The starting design is a 65-residue minibinder whose three helices lie against a DUF192 domain-containing protein from Bacillales. All structures and outcomes here are computed, and none has been checked by experiment.

Target sequence: MQVIDRQTNQLIVQDLKTAYTFWARLKGLMMTKSLSENAGLHIAPCPSIHTFFMTYSIDVIYLNERKEVIGIEENLSPGKIGRRFSGAKSVIELPAGRIREVSITAGQVLAFVNGENEQVS

Starting binder: NKEEEERKILMAALPIIAILLIIRFGGNAEKYIKQLLEEYEKASKEERKEFIEFAEDLIKKVKEQ

Predicted structure:
């Protein structure tokens, strides 16, 4: 499943992993060795994050119910608690540097698309 | 025995996991401990094994820090 900017079709995530069950949301990226450059993890529902028990930095984008970007954090190092953004309903965790690479900014509305071009809201 | 060891691992991990859940999702420890135990009791044997391995690794890493 991919994530794109709904307006421009800019690619945000090529290989989106999802954490929607209780166990998956609990685990997040903890105990993983790395996050592939083309990957991301969407955690929903989830208003905030931490990087405890991680060994690498990540980028984080915060989404409201409309999948609109309402906050970002770049290069969040291990052992930290992420910022809180009012209205955040889910997050996407990305490889460190990805936000800058694609110039992700607040106000972008994202579309989640699968291999059949089905939009998932 | 093995089931007793798994239960000890689960119980040792509960406070750590509750804190992590509160950080991500808000709420309170009692809610998350109850939910975690309910989900564990519903889980298949394979899912329980995966969770115990995760809990073991979590406890081990806390001791290393």
């Amino acid at each position: 499943m991919q994530v794109i900017d709904r307006q421009t079709n800019q690619l945000i995530v090529q290989d989106l992993k999802t954490a929607y069950t209780f166990w998956a949301r609990l685990k997040g990226l903890m105990m993983t060795k790395s996050l592939s450059e083309n990957a991301g993890l969407h955690i929903a529902p989830c208003p905030s994050i931490h990087t405890f028990f991680m060994t690498y930095s990540i980028d984080v984008i915060y989404l409201n119910e409309r999948k609109e970007v309402i906050g970002i954090e770049e290069n969040l190092s291990p052992g930290k608690i992420g910022r809180r953004f009012s209205g955040a309903k889910s997050v996407i965790e990305l490889p460190a540097g990805r936000i800058r690479e694609v110039s992700i900014t607040a106000g972008q509305v994202l579309a989640f698309v699968n291999g059949e071009n089905e939009q998932v809201s | 025995n093995k089931e007793e060891e798994e239960r000890k691992i689960l119980m040792a991990a509960l406070p750590i996991i509750a804190i992590l859940l509160i950080i991500r999702f808000g709420g309170n420890a009692e809610k998350y401990i109850k939910q975690l135990l309910e989900e564990y009791e519903k889980a298949s044997k394979e899912e329980r094994k995966e969770f115990i391995e995760f809990a073991e690794d979590l406890i081990k890493k806390v001791k290393e820090q």

Binder helix 1 runs past target L26 and M30 to the loops bearing target C46, H50, F52 and F53. Helix 2 covers target F22 and W23, and helix 3 reaches target W23, K27, M31 and F53. Below, residues belong to the binder unless marked as the target's, and the parent is the best design so far.

## Variant 1: E39R

E39, in helix 2, rests against target F22 and W23. Arginine here is predicted to be very harmful. The binder can no longer be placed reliably, so a poor fit of the longer, positive side chain is only a guess.

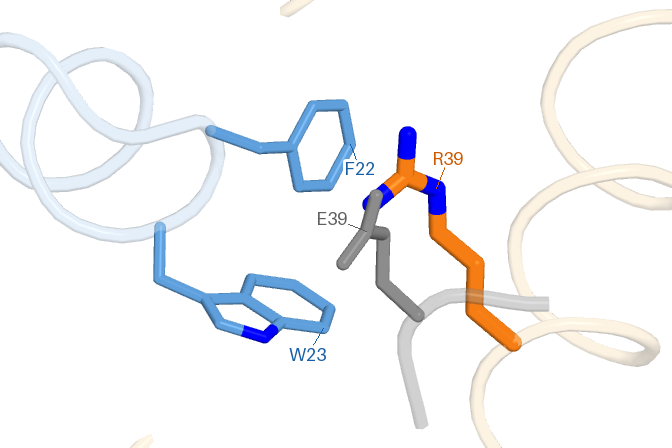
E39R beside target F22 and W23, with the old side chain in gray, the new in orange and target residues in blue. Each close-up shows one of several predicted models, with close polar atoms joined by dashes; the text counts only contacts that most of the models share.

## Variant 2: I17L

I17, in helix 1, touches target L26. With leucine, predicted affinity increases sharply, and the edit is kept. L17 meets the same residue, while R24 loses a hydrogen bond to target H50. The contacts do not explain the gain, though leucine generally suits a helix better than beta-branched isoleucine.

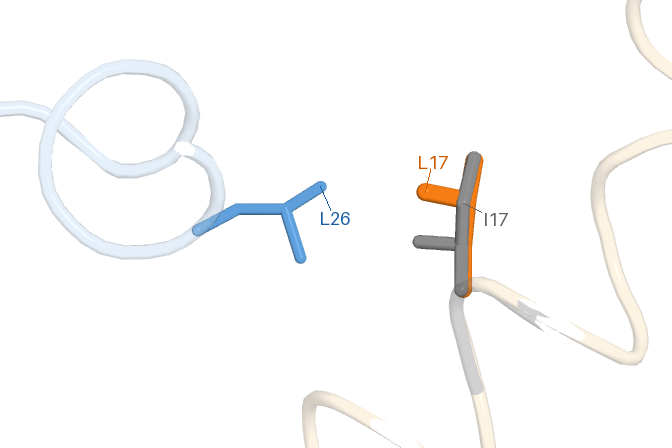
I17L next to target L26.

## Variant 3: L17F, R24H, E50M

L17 touches target L26, E50 grazes target K27, and R24 hydrogen-bonds to the backbone of target R25 and S48. Predicted binding is much weaker after these edits. F17 keeps its partner, M50 has none, and H24 bonds to target S48 but not R25. Histidine may lack the reach, although no edit is isolated.

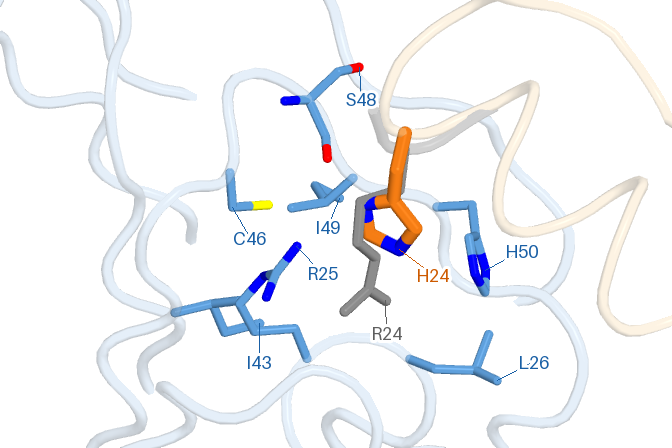
R24H among target R25, S48, I49 and H50.

## Variant 4: R24E, Q35A, K61I

R24 bonds to the target backbone, Q35 lies on target F22, and K61 on target M31 and F53. The modelled interaction gets far weaker. E24 shifts toward target S48, I49 and R84, A35 loses contact, and I61 keeps its neighbors. Glutamate's side chain cannot donate hydrogen bonds as arginine's does, which may contribute.

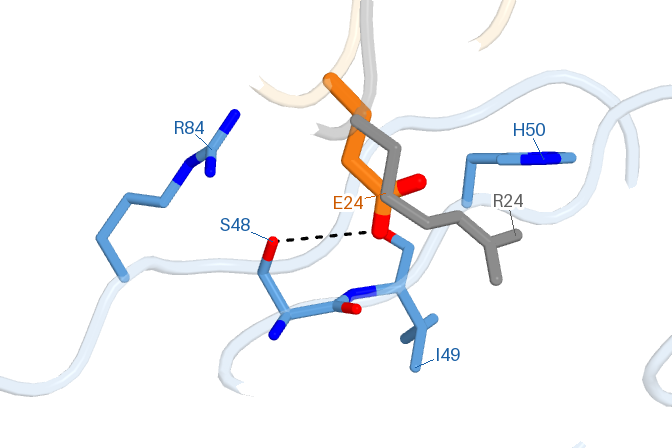
R24E near target S48, I49, H50 and R84, with the old binder overlaid on the new pose.

## Variant 5: A43L, F51V, V62A

Loop residue A43 only brushes target W23, F51 sits against it, and V62 contacts target F53. The combination is predicted to be beneficial and becomes the parent. L43 and V51 both meet the tryptophan, while A62 hardly reaches target F53. Better nonpolar cover around the indole ring is a plausible reason.

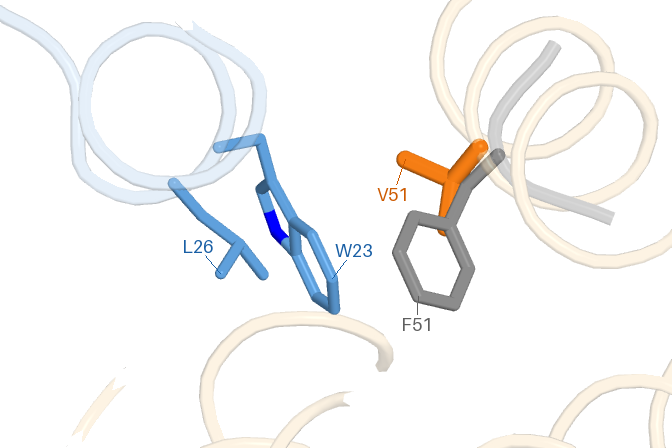
F51V with target W23 and L26.

## Variant 6: F54Y

F54, in helix 3, lies across target K27, M30 and M31. Predicted affinity decreases steeply with tyrosine. Its neighbors are unchanged, so the added hydroxyl may be costly to bury beside the methionines.

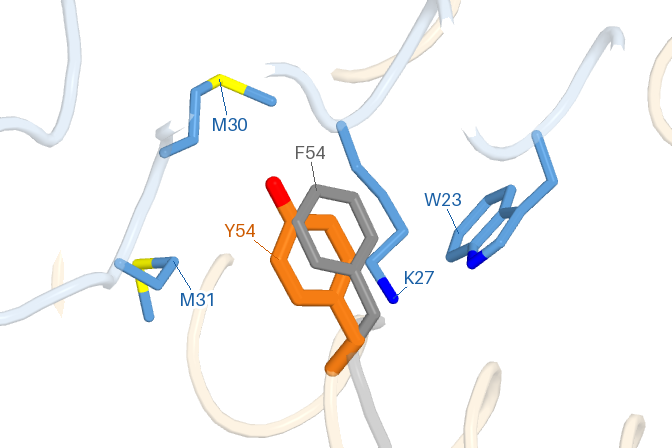
F54Y beside target W23, K27, M30 and M31.

## Variant 7: R24E, E39D, L43Y

R24 bonds to the backbone of target R25, E39 covers target F22 and W23, and L43 also meets that tryptophan. The set is predicted to be strongly deleterious. Y43 holds its contact, but E24 loses the bond and the shorter D39 scarcely reaches either ring. Either loss could matter.

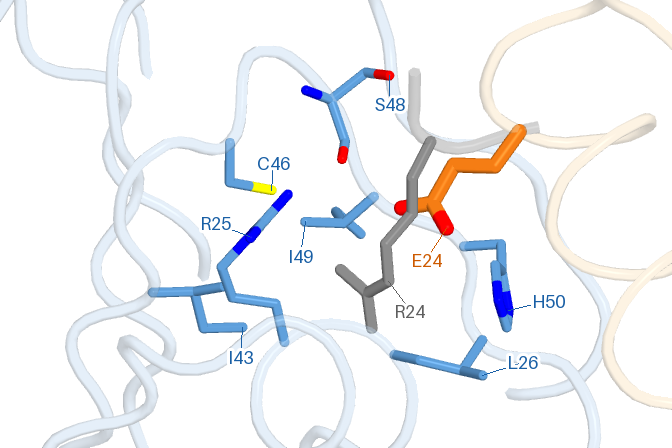
R24E near target R25, C46 and H50.

## Variant 8: L36Y

L36, in helix 2, nestles against target F22 and W23. Tyrosine makes predicted binding weaker. It still touches both rings, but may be too bulky or polar to fit as leucine does.

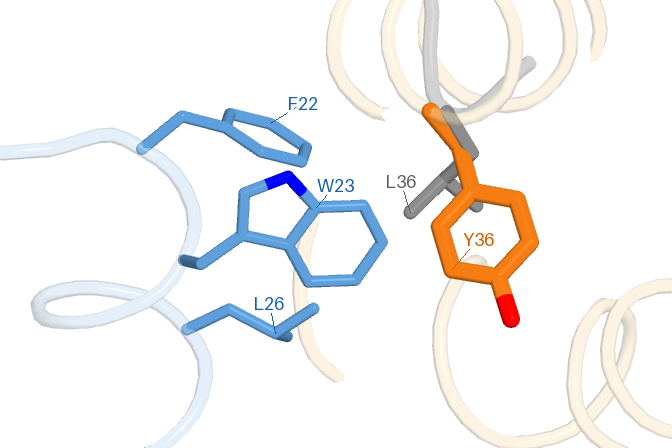
L36Y with target F22, W23 and L26.

## Variant 9: Y40F, K49R, F54L

Y40 skims target W23, K49 has no lasting contact, and F54 spans target K27, M30 and M31. Together the edits are predicted to be neutral, and the parent stays. F40 settles on the tryptophan, L54 retains only target K27, and R49 remains free. A gain and a loss may cancel.

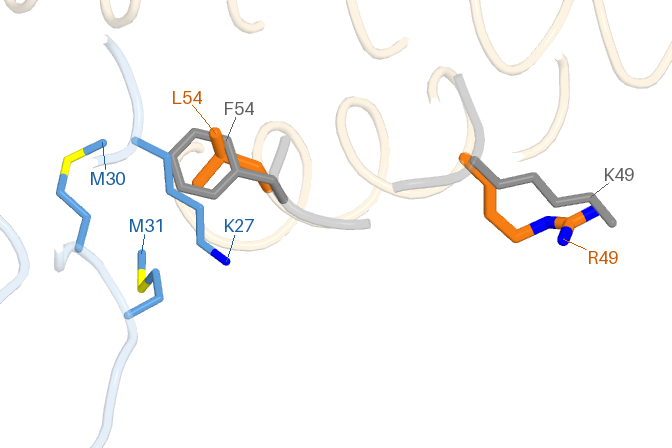
F54L and K49R, with target K27, M30 and M31.

## Variant 10: L58Y

L58, in helix 3, leans on target F53. The edit is predicted to be harmful. Y58 keeps that contact and E50 gains a salt bridge to target K27 and a hydrogen bond to target W23, but L36, E39 and L43 all leave the tryptophan. The larger ring may tilt the binder.

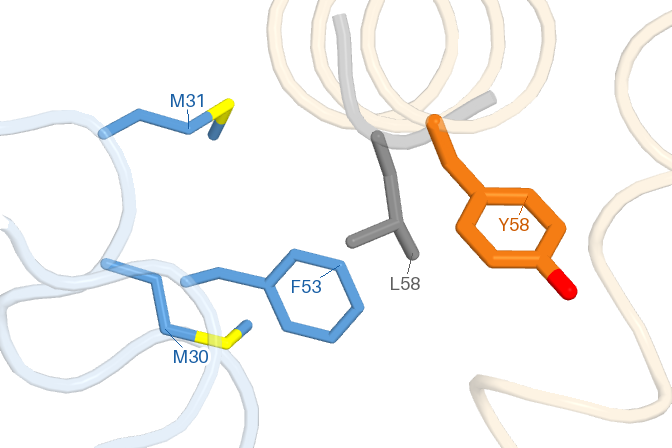
L58Y beside target M30, M31 and F53.

## Variant 11: I16T, R24N, E39K

I16 touches target F53, R24 bonds to the backbone of target R25, and E39 meets target F22 and W23. Predicted affinity decreases greatly. T16 and K39 keep their partners, while N24 bonds to target S48 and H50 instead. Shorter reach at 24 and reversed charge at 39 are both possible causes.

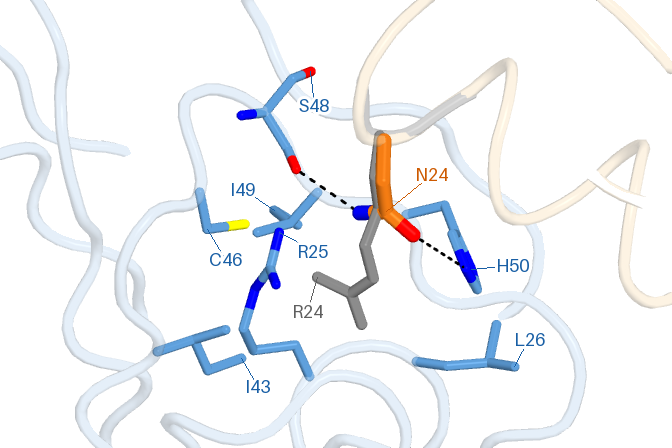
R24N among target R25, S48 and H50.

## Variant 12: E39V

E39 lies along target F22 and W23. With valine, the modelled interaction gets much weaker. V39 reaches only target F22, suggesting that a short hydrophobic side chain cannot replace glutamate's length or charge.

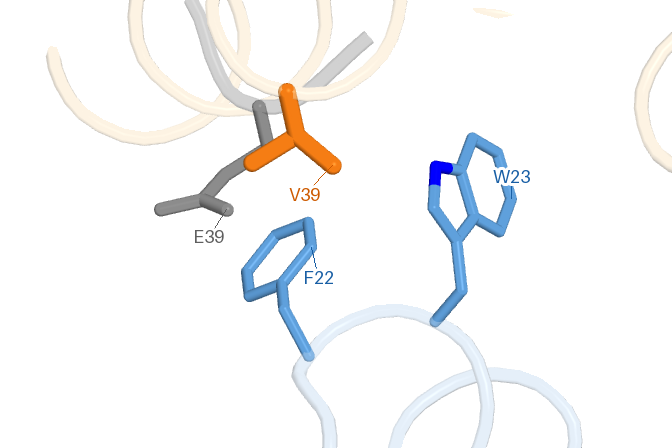
E39V with target F22 and W23.

## Variant 13: Q35F

Q35, in helix 2, contacts target F22. Phenylalanine is predicted to be highly deleterious. It keeps that contact, but F25 leaves target R25 and C46, and E39 leaves target W23. The new ring probably displaces neighboring packing.

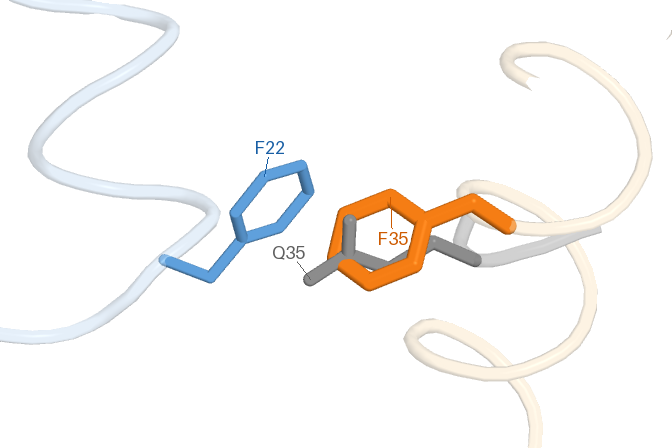
Q35F next to target F22.

## Variant 14: I16K, L20E, L58M

I16 and L58 both touch target F53, and L20 sits among target M30, H50, F52 and F53. Predicted binding is far weaker, and no dependable arrangement of the complex emerges. Placing charges in this largely nonpolar patch is the likely cause, though the edits cannot be separated.

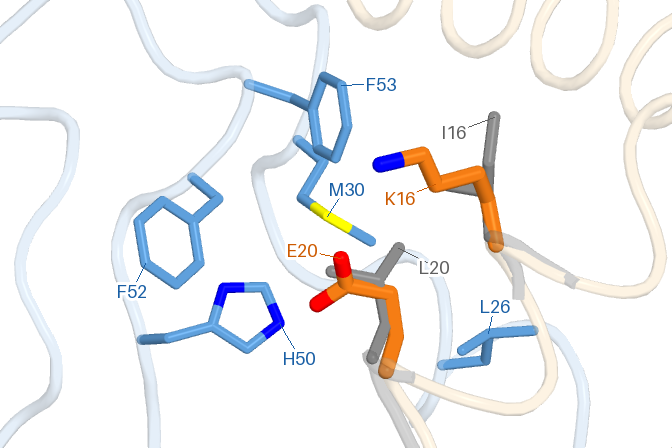
L20E and I16K, with target L26, M30, H50, F52 and F53.

## Variant 15: E6Q, L21A, E46S

L21 contacts target F22 and L26, whereas E6 and E46 have no stable partner. These edits are predicted to be helpful and are carried forward. Q6 and S46 stay free and A21 just grazes target L26, but R24 gains a hydrogen bond to that residue's backbone and L17 reaches target W23. Alanine may let helix 1 settle closer, or the reduced negative charge may help.

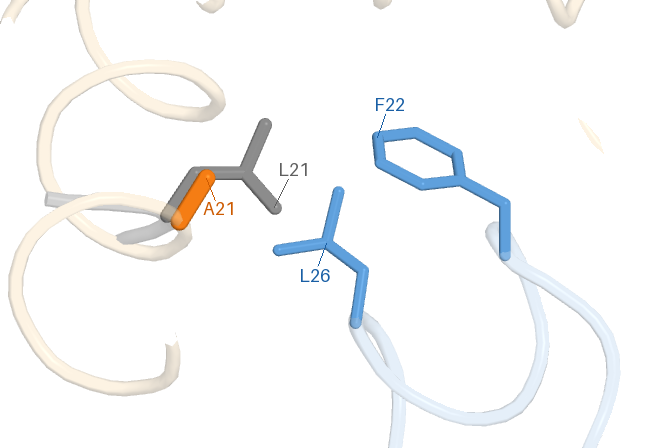
L21A beside target F22 and L26.

## Variant 16: L20P

L20 is surrounded by target M30, H50, F52 and F53. Proline causes a large decrease in predicted affinity. P20 loses both phenylalanines, and R24 trades its bond to target L26 for a salt bridge with target E93. Lacking a backbone NH, proline probably distorts helix 1.

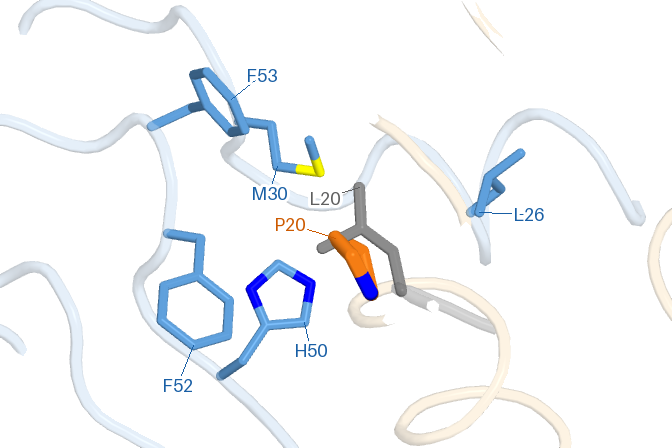
L20P among target M30, H50, F52 and F53.

## Variant 17: Y32A

Y32, in helix 2, makes no consistent contact with the target. The modelled interaction gets stronger with alanine, which joins the parent. A32 is also off the interface, but F25 gains target F22, while L17 leaves target L26 and R24 loses its backbone bond to target S48. The effect seems indirect, perhaps through repacking within the binder.

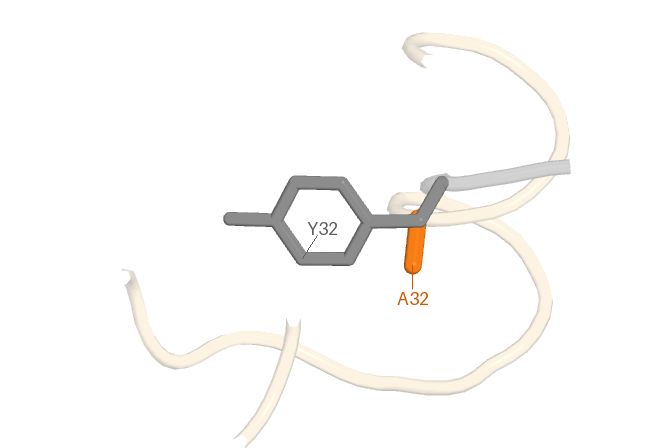
Y32A, with no target residue near enough to draw.

## Variant 18: F25V, L43N, D57S

F25 contacts target F22, R25, L26 and C46, L43 meets target W23, and D57 target M31. The variant is predicted to be very harmful. V25 falls out of contact and R24 lets go of target L26, although N43 hydrogen-bonds to the tryptophan and S57 keeps its partner. Losing the broad aromatic surface may account for part of the drop.

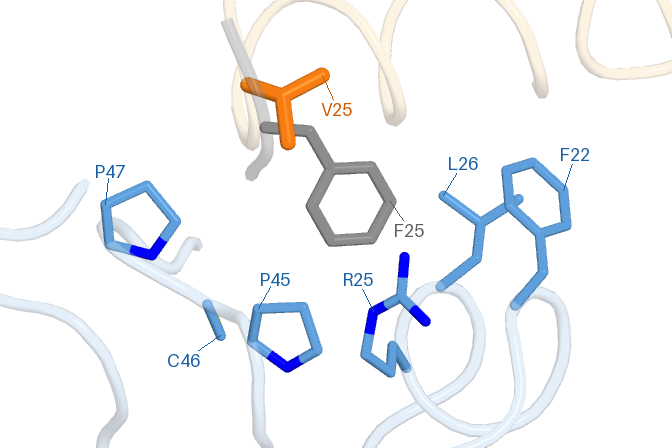
F25V near target F22, R25, L26 and C46.

## Variant 19: L10W, I23N, V51I

L10 brushes target W23, V51 rests on it, and I23 lies against target H50, F52 and I81. Predicted binding is much weaker. W10 and I51 both contact the tryptophan, but N23 gives up target F52 and I81, and R24 loses target L26 and H50. A polar group at 23 or crowding around the tryptophan could be responsible.

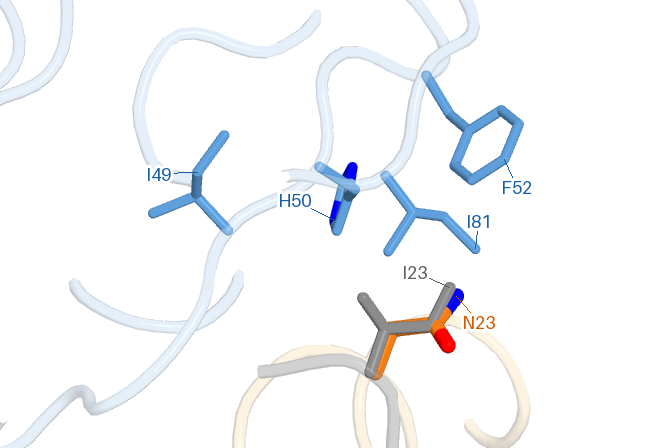
I23N with target I49, H50, F52 and I81.

## The final design

The best design is variant 17, which carries E6Q, I17L, L21A, Y32A, L43 from A43L, E46S, F51V and V62A. Its predicted binding is far stronger than the starting design's, and its interface is modelled with confidence.

Final binder: NKEEEQRKILMAALPILAILAIIRFGGNAEKAIKQLLEEYEKLSKSERKEVIEFAEDLIKKAKEQ

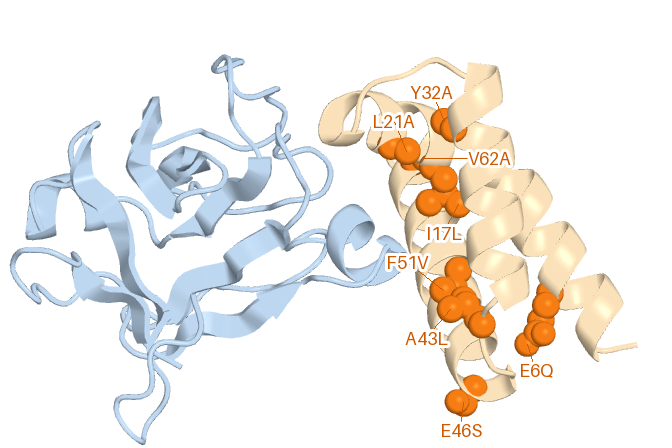
The final complex, with the target in pale blue, the binder in pale orange and side chains changed from the start as orange spheres.

## What the target wants

The predictions favor nonpolar cover for the target's aromatic residues and methionines: L36, L43 and V51 around target W23, I16 and L58 on target F53, L20 and I23 beside target H50, F25 against target F22 and L26, and F54 over target M30 and M31. They also favor particular polar residues: Q35 and E39 at target F22, and R24 bonding to the backbone of target R25 and L26, although R24 was only replaced alongside other edits. Leucine at 17 and alanine at 32 are preferred, as perhaps is alanine at 21.

The models argue against proline at 20, new aromatic rings at 35, 36 or 58, tyrosine at 54, and short or positive side chains at 39. Less certainly, since the evidence comes from combined edits, they disfavor polar or charged residues at 16, 20 and 23 and a small side chain at 25.